# Designing a minibinder against thioredoxin

The target is thioredoxin from Bacteria candidate phyla.

Target sequence: MPAVHLDSNNFKASVEDAKGVVFVDFFAVWCGPCQMSAPIVDKMVEDYAGKAAIVKVDVDQAREPAMKYNVMSIPTFIVFKDGQEVDRQIGFPGEDALKAMVDKAIKS

Starting binder sequence: SERERLRRIRNIVRDGLNMAEYLKKEEGLSEEEVLREVEEHLEIFAGESPDFEEILRRFRRRFPEVMERLR

Here is the predicted structure of the unmutated complex.
């Protein structure tokens, strides 16, 4: 179950205007390390169903959100709670670390 | 910190080189087109960084090596 890709037209509604926890994976097709994290992020969709939204943004297809949040290298993972950034991780830190970011935001 | 600054610079340069390799191998762009596309990307995402000139300098130093390996 692959994570939904957001674009500039639906990022605000899906992330900034959303209630609850949203985890955003900023990536690009040319990013080697993003290929390592992709299957993990896709699995997290099911793992967090009903608890958090897990989504992806291709920085080449949706430049405005990436620029707004100052994403200068990829992958970058940002967790939002009720539309506000509460955590970010630059680079792929491993599955356990990504899950910990989401779990922390759910409990906050 | 200087460590975090250097790590950020290295990450951005690596992204540019990965993008260059992808554009050359997978999209078949000329080396000139690849250089133009990647430098435009770097300017969009890192152009306001105080380290932008250092990022460009490091990217430009490594770019010919990547292109040669792909020939």
């Amino acid at each position: 179950m692959p994570a939904v890709h957001l674009d500039s037209n639906n990022f605000k509604a899906s992330v900034e205007d959303a209630k609850g926890v949203v985890f955003v994976d900023f990536f690009a097709v040319w990013c080697g390390p993003c290929q390592m994290s992709a299957p993990i992020v896709d699995k997290m969709v099911e793992d967090y169903a009903g608890k958090a939204a897990i989504v992806k943004v291709d920085v080449d297809q949706a430049r405005e959100p990436a620029m707004k949040y100052n994403v200068m290298s990829i992958p970058t993972f940002i967790v939002f709670k009720d539309g506000q950034e509460v955590d970010r991780q630059i680079g792929f830190p491993g599955e356990d670390a990504l899950k910990a970011m989401v779990d922390k935001a759910i409990k906050s | 910190s200087e460590r975090e600054r250097l790590r950020r610079i290295r990450n951005i340069v690596r992204d540019g080189l990965n993008m260059a390799e992808y554009l050359k191998k997978e999209e078949g762009l000329s080396e000139e087109e690849v250089l133009r596309e990647v430098e435009e990307h770097l300017e969009i995402f890192a152009g306001e960084s105080p380290d932008f000139e250092e990022i460009l300098r490091r990217f430009r130093r490594r770019f010919p090596e990547v292109m040669e390996r792909l020939r």

Every structure described here, and every gain, loss or lack of change, is a computed estimate and not a measurement.

## 1. I12V

The first candidate shortens I12, a residue in the binder's first helix that rests against the target's M72.

The mutation is predicted to be advantageous, and this candidate becomes the parent sequence, the best design so far and the basis for further mutations. V12 still meets M72. Valine keeps the branched, nonpolar character of isoleucine with one carbon fewer, so it may fit this space more comfortably.

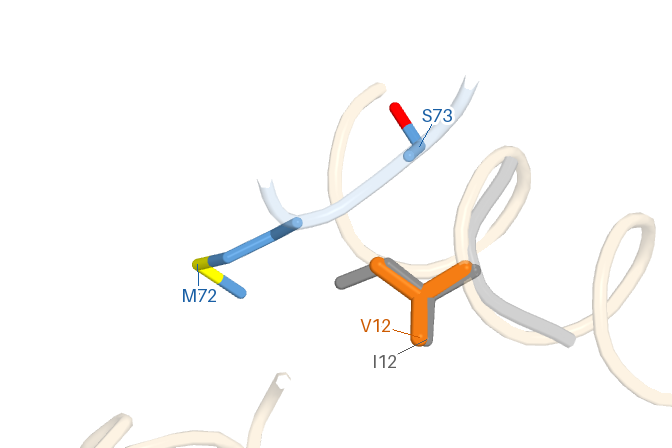
Binder mutation I12V beside target M72 and S73, with the old side chain in gray, the new one in orange and target residues in blue. Throughout, dashed lines are the polar contacts of just the one model drawn; the text follows the consensus of the predictions, so the two can differ.

## 2. M19F, Y22M and H41W

These mutations change binder residues that all lie against the target's W30: M19 and Y22 in the first helix, and H41 in the second. Y22 also touches target V29.

Predicted affinity is far lower, and the parent sequence stays. The model finds no reliable placement for the binder, so there are no new contacts to interpret. Remodelling so much of the surface around one tryptophan plausibly spoils the fit, but the mutations cannot be judged separately here.

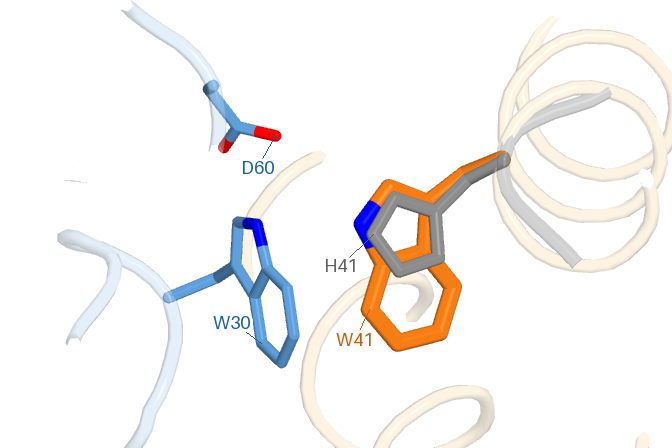
Binder mutation H41W, overlaid on the parent's pose, with target W30 and D60.

## 3. V12A, H41Q and I44V

In the parent sequence, V12 contacts target M72, H41 contacts target W30, and I44, in the second helix, lies against target R63 and M67.

This candidate is greatly inferior by the score and is dropped. Its position on the target is uncertain. Two nonpolar side chains shrink and a ring disappears, which could weaken several parts of the interface at once.

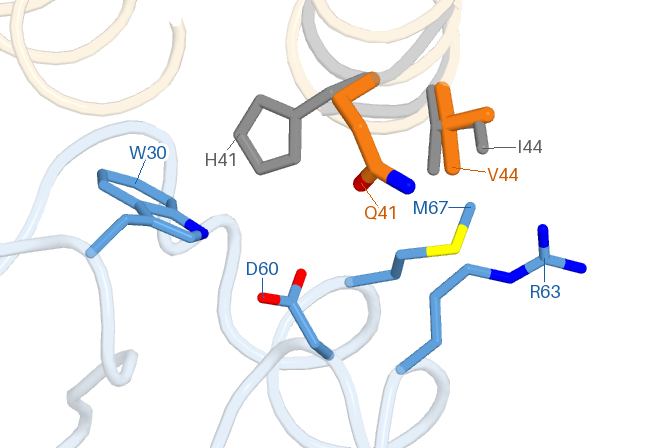
Binder mutations H41Q and I44V, superimposed on the parent's pose, with target W30, D60, R63 and M67.

## 4. N18S

N18, in the binder's first helix, only grazes the target's W30, G32 and P33. Here it becomes serine.

The candidate is predicted to bind more tightly and takes over as the parent sequence. S18 keeps just a light touch on W30. No new contact explains the gain, though a smaller polar side chain may be easier to accommodate beside this target loop.

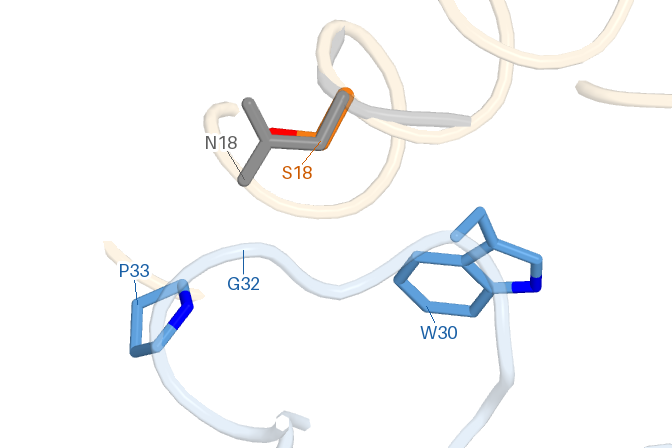
Binder mutation N18S near target W30, G32 and P33.

## 5. R7E

This mutation reverses the charge of R7, a first-helix residue that brushes the target's I90.

The change is predicted to be tolerated, with essentially no effect, so the parent sequence keeps R7. E7 makes no lasting contact with the target. The arginine's marginal contact, and its charge, seem to count for little.

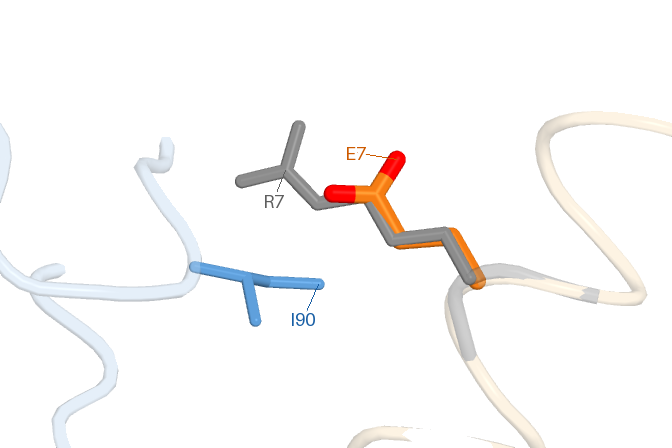
Binder mutation R7E with target I90.

## 6. L6E, I44F and F45M

L6, in the first helix, has no consistent contact with the target. In the second helix, I44 lies against target R63 and M67, and F45 against target V59, R63 and M67.

The combination is superior by the score, and all three mutations enter the parent sequence. E6 still has no stable partner, F44 retains R63 and M67, and M45 now settles against target V71 and M72. A ring at 44 may cover the long arginine and methionine side chains well, while a flexible methionine at 45 reaches a different nonpolar patch. The gain belongs to the set, since none was tested alone.

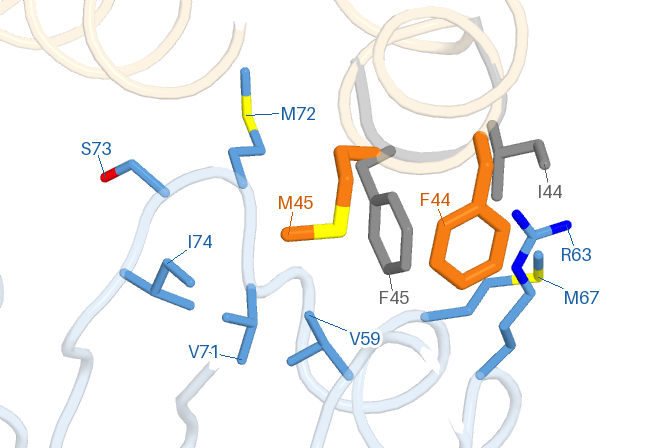
Binder mutations F45M and I44F with target V59, R63, M67, V71, M72, S73 and I74.

## 7. M19F

The binder's M19, which lies against target W30, becomes phenylalanine, this time with no accompanying mutation.

Predicted affinity falls, and M19 is retained. F19 still contacts W30, so the list of partners does not explain the loss. An aromatic ring can be a good neighbor for tryptophan, but here it may be too rigid to follow the surface as methionine does.

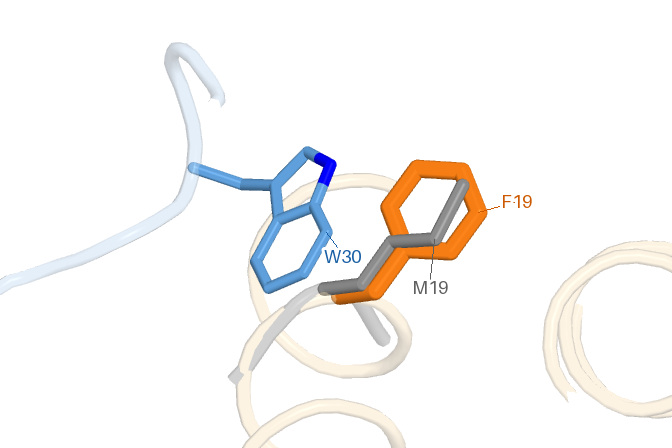
Binder mutation M19F beside target W30.

## 8. M45L

Leucine replaces M45, the second-helix residue that sits against the target's V71 and M72.

The candidate is predicted to bind more weakly and is set aside. L45 only skims target A66, M67, V71 and M72. Leucine is similar in size to methionine and also nonpolar, but it is branched and has less reach, which probably turns close packing into glancing contact.

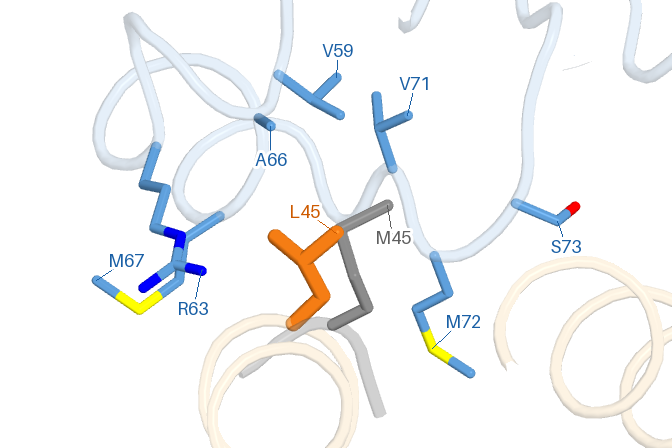
Binder mutation M45L with target V59, R63, A66, M67, V71, M72 and S73.

## 9. D15A

D15, in the binder's first helix, lies against target W30 and S73 and forms a hydrogen bond to the backbone of target I74. This candidate trims it to alanine.

The mutation is predicted to be severely damaging, so D15 stays. No dependable binding pose emerges. Alanine's side chain cannot accept a hydrogen bond, which suggests that the link to I74 helps fix the binder in place. Backbone hydrogen bonds demand a particular distance and direction, making them useful anchors.

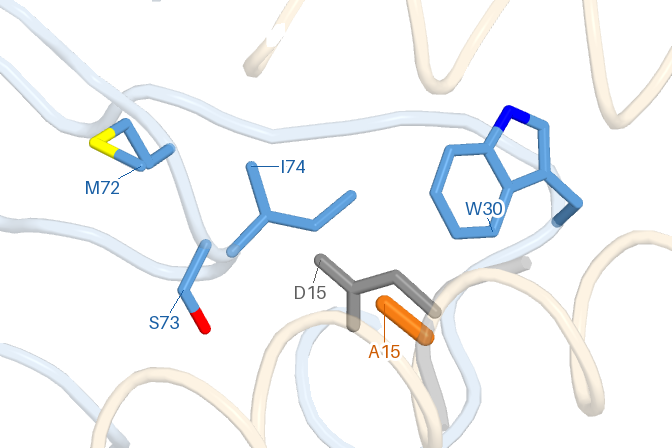
Binder mutation D15A with target W30, M72, S73 and I74.

## 10. M19T

Threonine now takes the place of the binder's M19, next to target W30.

Predicted affinity drops sharply, and the parent sequence is unchanged. The model cannot place this binder with confidence. Threonine is short, polar and branched close to the backbone, so it probably fails to cover the tryptophan, and it is also less suited to a helix than methionine.

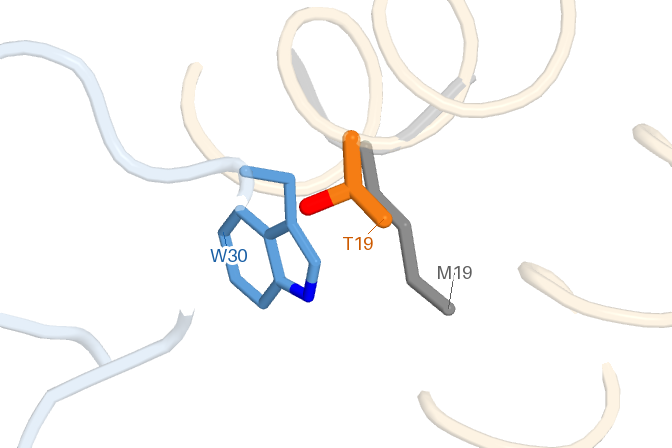
Binder mutation M19T, laid onto the parent's pose, with target W30.

## 11. M19Q

Glutamine offers roughly the length and flexibility of the binder's M19, the neighbor of target W30, but ends in a polar amide.

By the score this candidate is inferior, and it is not kept. Q19 does maintain contact with W30. Taken together, the substitutions at 19 suggest that reach preserves the pose, since glutamine and phenylalanine hold it and threonine does not. Methionine may do best because it is long, flexible and nonpolar all at once.

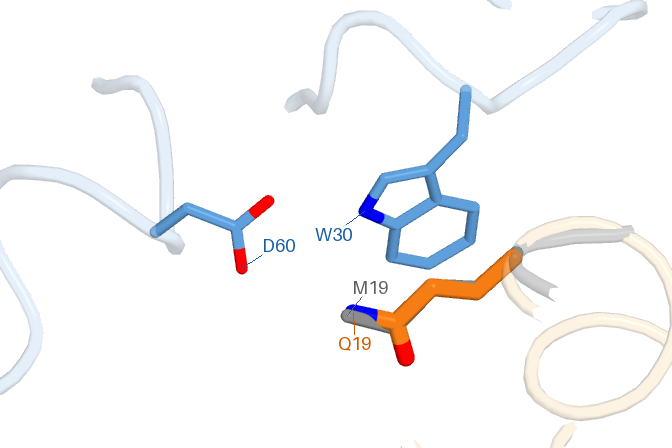
Binder mutation M19Q with target W30 and D60.

## 12. F44Y, M45I and S49V

In the parent sequence, F44 rests on target R63 and M67, and M45 on target V71 and M72. S49, in a binder loop, makes only faint contact with M72.

The candidate is predicted to bind much more weakly and is discarded. Y44 keeps the same partners, I45 holds M72 but loses V71, and V49 presses against M72. Elsewhere, a salt bridge between binder E40 and target R63 disappears. The closer contact at 49 evidently does not compensate for the other changes, although the cost cannot be assigned to a single mutation.

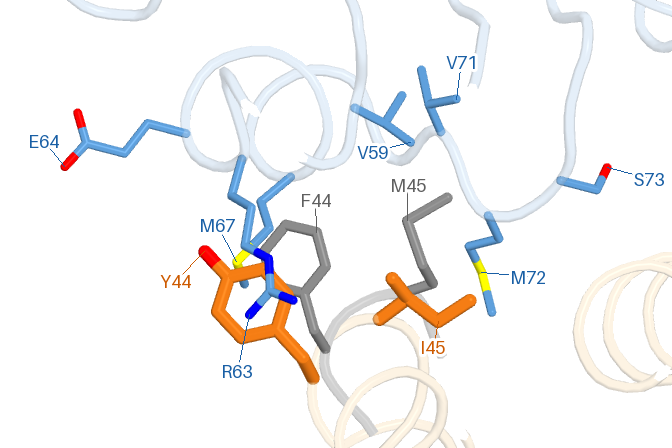
Binder mutations F44Y and M45I with target V59, R63, E64, M67, V71, M72 and S73.

## 13. D15V

Valine replaces the binder's D15, which touches target W30 and S73 and is hydrogen-bonded to the target backbone at I74.

The predicted damage is large, and the aspartate remains. As with alanine, the binder has no well-defined pose. Valine supplies more bulk than alanine but still no hydrogen-bond acceptor, strengthening the inference that this site needs polar chemistry and that filling the space is not enough.

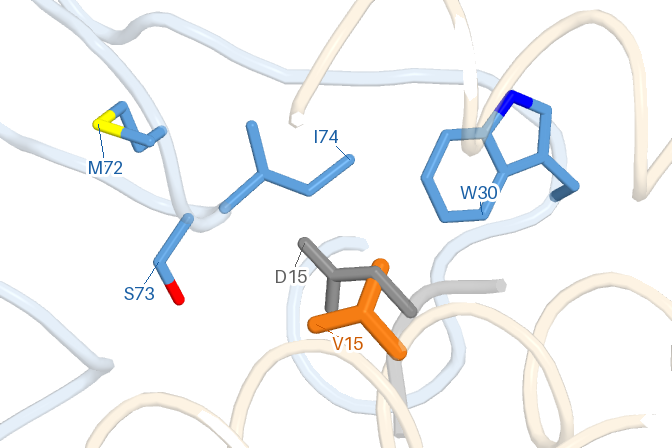
Binder mutation D15V with target W30, M72, S73 and I74.

## 14. Y22M

The binder's Y22 lies against both V29 and W30 in a target loop. Here it alone is changed to methionine.

This candidate is far inferior by the score, so Y22 is kept. M22 contacts W30 but no longer V29. Elsewhere, binder H41 gains a hydrogen bond to target D60, and binder M45 gains contact with target V59. The broad tyrosine ring probably covers the loop in a way that a narrow chain cannot, and the added contacts do not make up the difference.

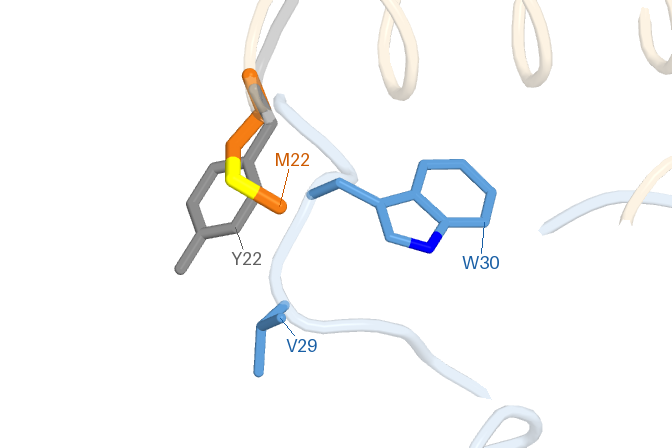
Binder mutation Y22M with target V29 and W30.

## 15. N11Q, V12L and A46V

Each of these mutations enlarges a binder side chain. N11 lightly touches target S73 and I90, V12 lies against target M72, and A46, in the second helix, just reaches M72.

Predicted affinity is much lower, and none of the mutations is carried forward. The pose is too uncertain for contacts to be read. Crowding around M72 and S73 is a plausible cause, but this candidate does not reveal which residue is responsible.

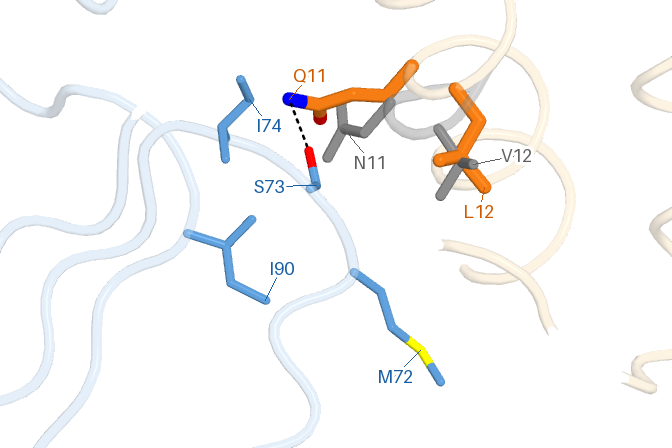
Binder mutations N11Q and V12L with target M72, S73, I74 and I90.

## 16. V12A

This candidate reduces the binder's V12, which contacts target M72, to alanine and changes nothing else.

The mutation is predicted to be damaging, and V12 stays. A12 makes only slight contact with target M72 and S73. Shortening isoleucine to valine helps, but shortening it further hurts, which points to an optimal size: alanine is probably too small to pack against M72.

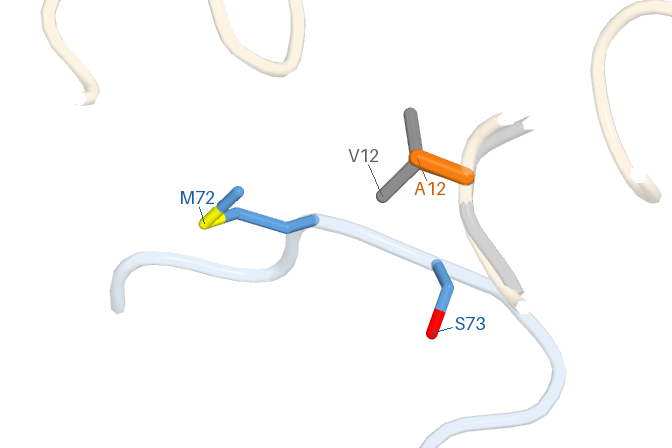
Binder mutation V12A with target M72 and S73.

## 17. V12Y, H41D and A46R

In the parent sequence, V12 lies against target M72, H41 lies against target W30, and A46 grazes M72.

This binder is predicted to bind far more weakly, leaving the parent sequence in place. No credible pose is found. Tyrosine and arginine could crowd M72, while aspartate removes a ring beside W30 and may bring negative charge near target D60. Any of these effects could contribute.

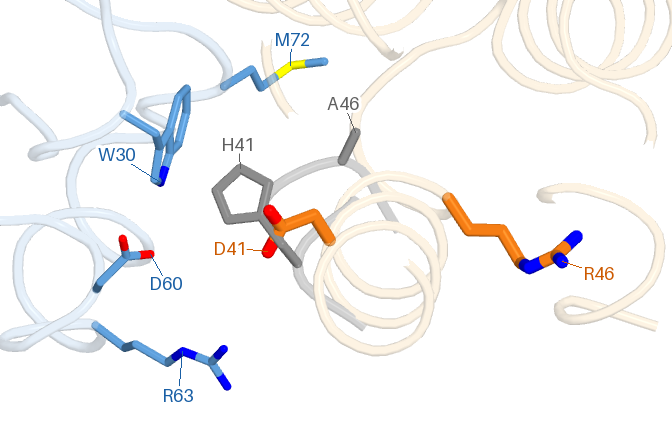
Binder mutations H41D and A46R, overlaid on the parent's pose, with target W30, D60, R63 and M72.

## 18. M45I

Isoleucine replaces the binder's M45, which contacts target V71 and M72, with positions 44 and 49 left as they are.

The candidate is inferior by the score, so methionine remains. I45 keeps M72 but loses V71, and the salt bridge from binder E40 to target R63 is lost. M45I is therefore sufficient for those losses in candidate 12, though it does not reproduce that candidate's larger decline. As with leucine, a shorter, branched side chain seems unable to match methionine's reach.

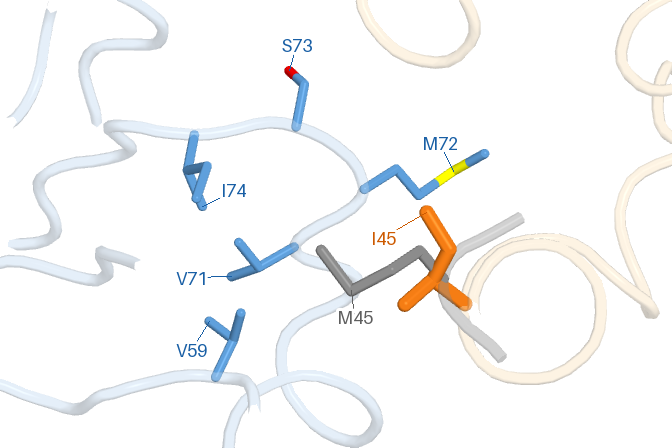
Binder mutation M45I with target V59, V71, M72, S73 and I74.

## The best design and what the target favors

The best design is candidate 6, which carries L6E, I12V, N18S, I44F and F45M. Its predicted affinity is far higher than that of the starting binder, and its interface is modelled with confidence.

Final binder sequence: SERERERRIRNVVRDGLSMAEYLKKEEGLSEEEVLREVEEHLEFMAGESPDFEEILRRFRRRFPEVMERLR

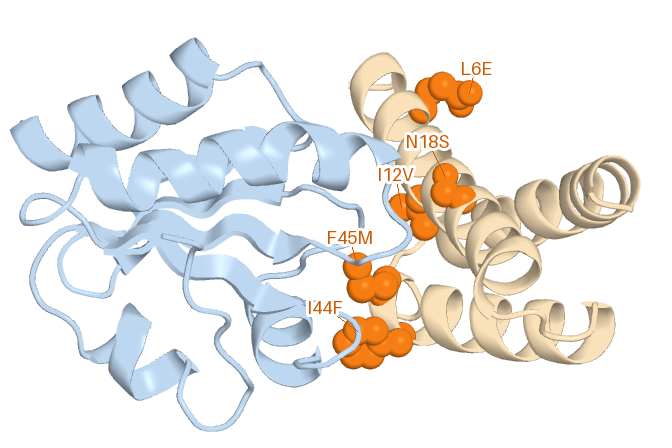
The whole final complex, with the target in pale blue, the binder in pale orange and side chains that differ from the start as orange spheres.

The predictions favor an aspartate at binder position 15, hydrogen-bonded to the backbone of target I74. Around target W30, they favor a long, flexible, nonpolar methionine at binder position 19 and a broad tyrosine at 22 that also covers target V29. Binder H41 adds to this packing, although it was only changed alongside other residues. At the edge of the site, serine is preferred to asparagine at binder position 18.

Near target M72, the predictions favor a modest valine at binder position 12 and an unbranched methionine at 45 that also reaches target V71. Binder F44 covers target R63 and M67, and binder E40 pairs with R63, but neither contribution was isolated.

The changes to avoid, on these predictions, are nonpolar replacements for D15, polar or rigid residues at 19, loss of the ring at 22, alanine at 12, and leucine or isoleucine at 45. Enlarging several side chains around target M72 at once is also disfavored.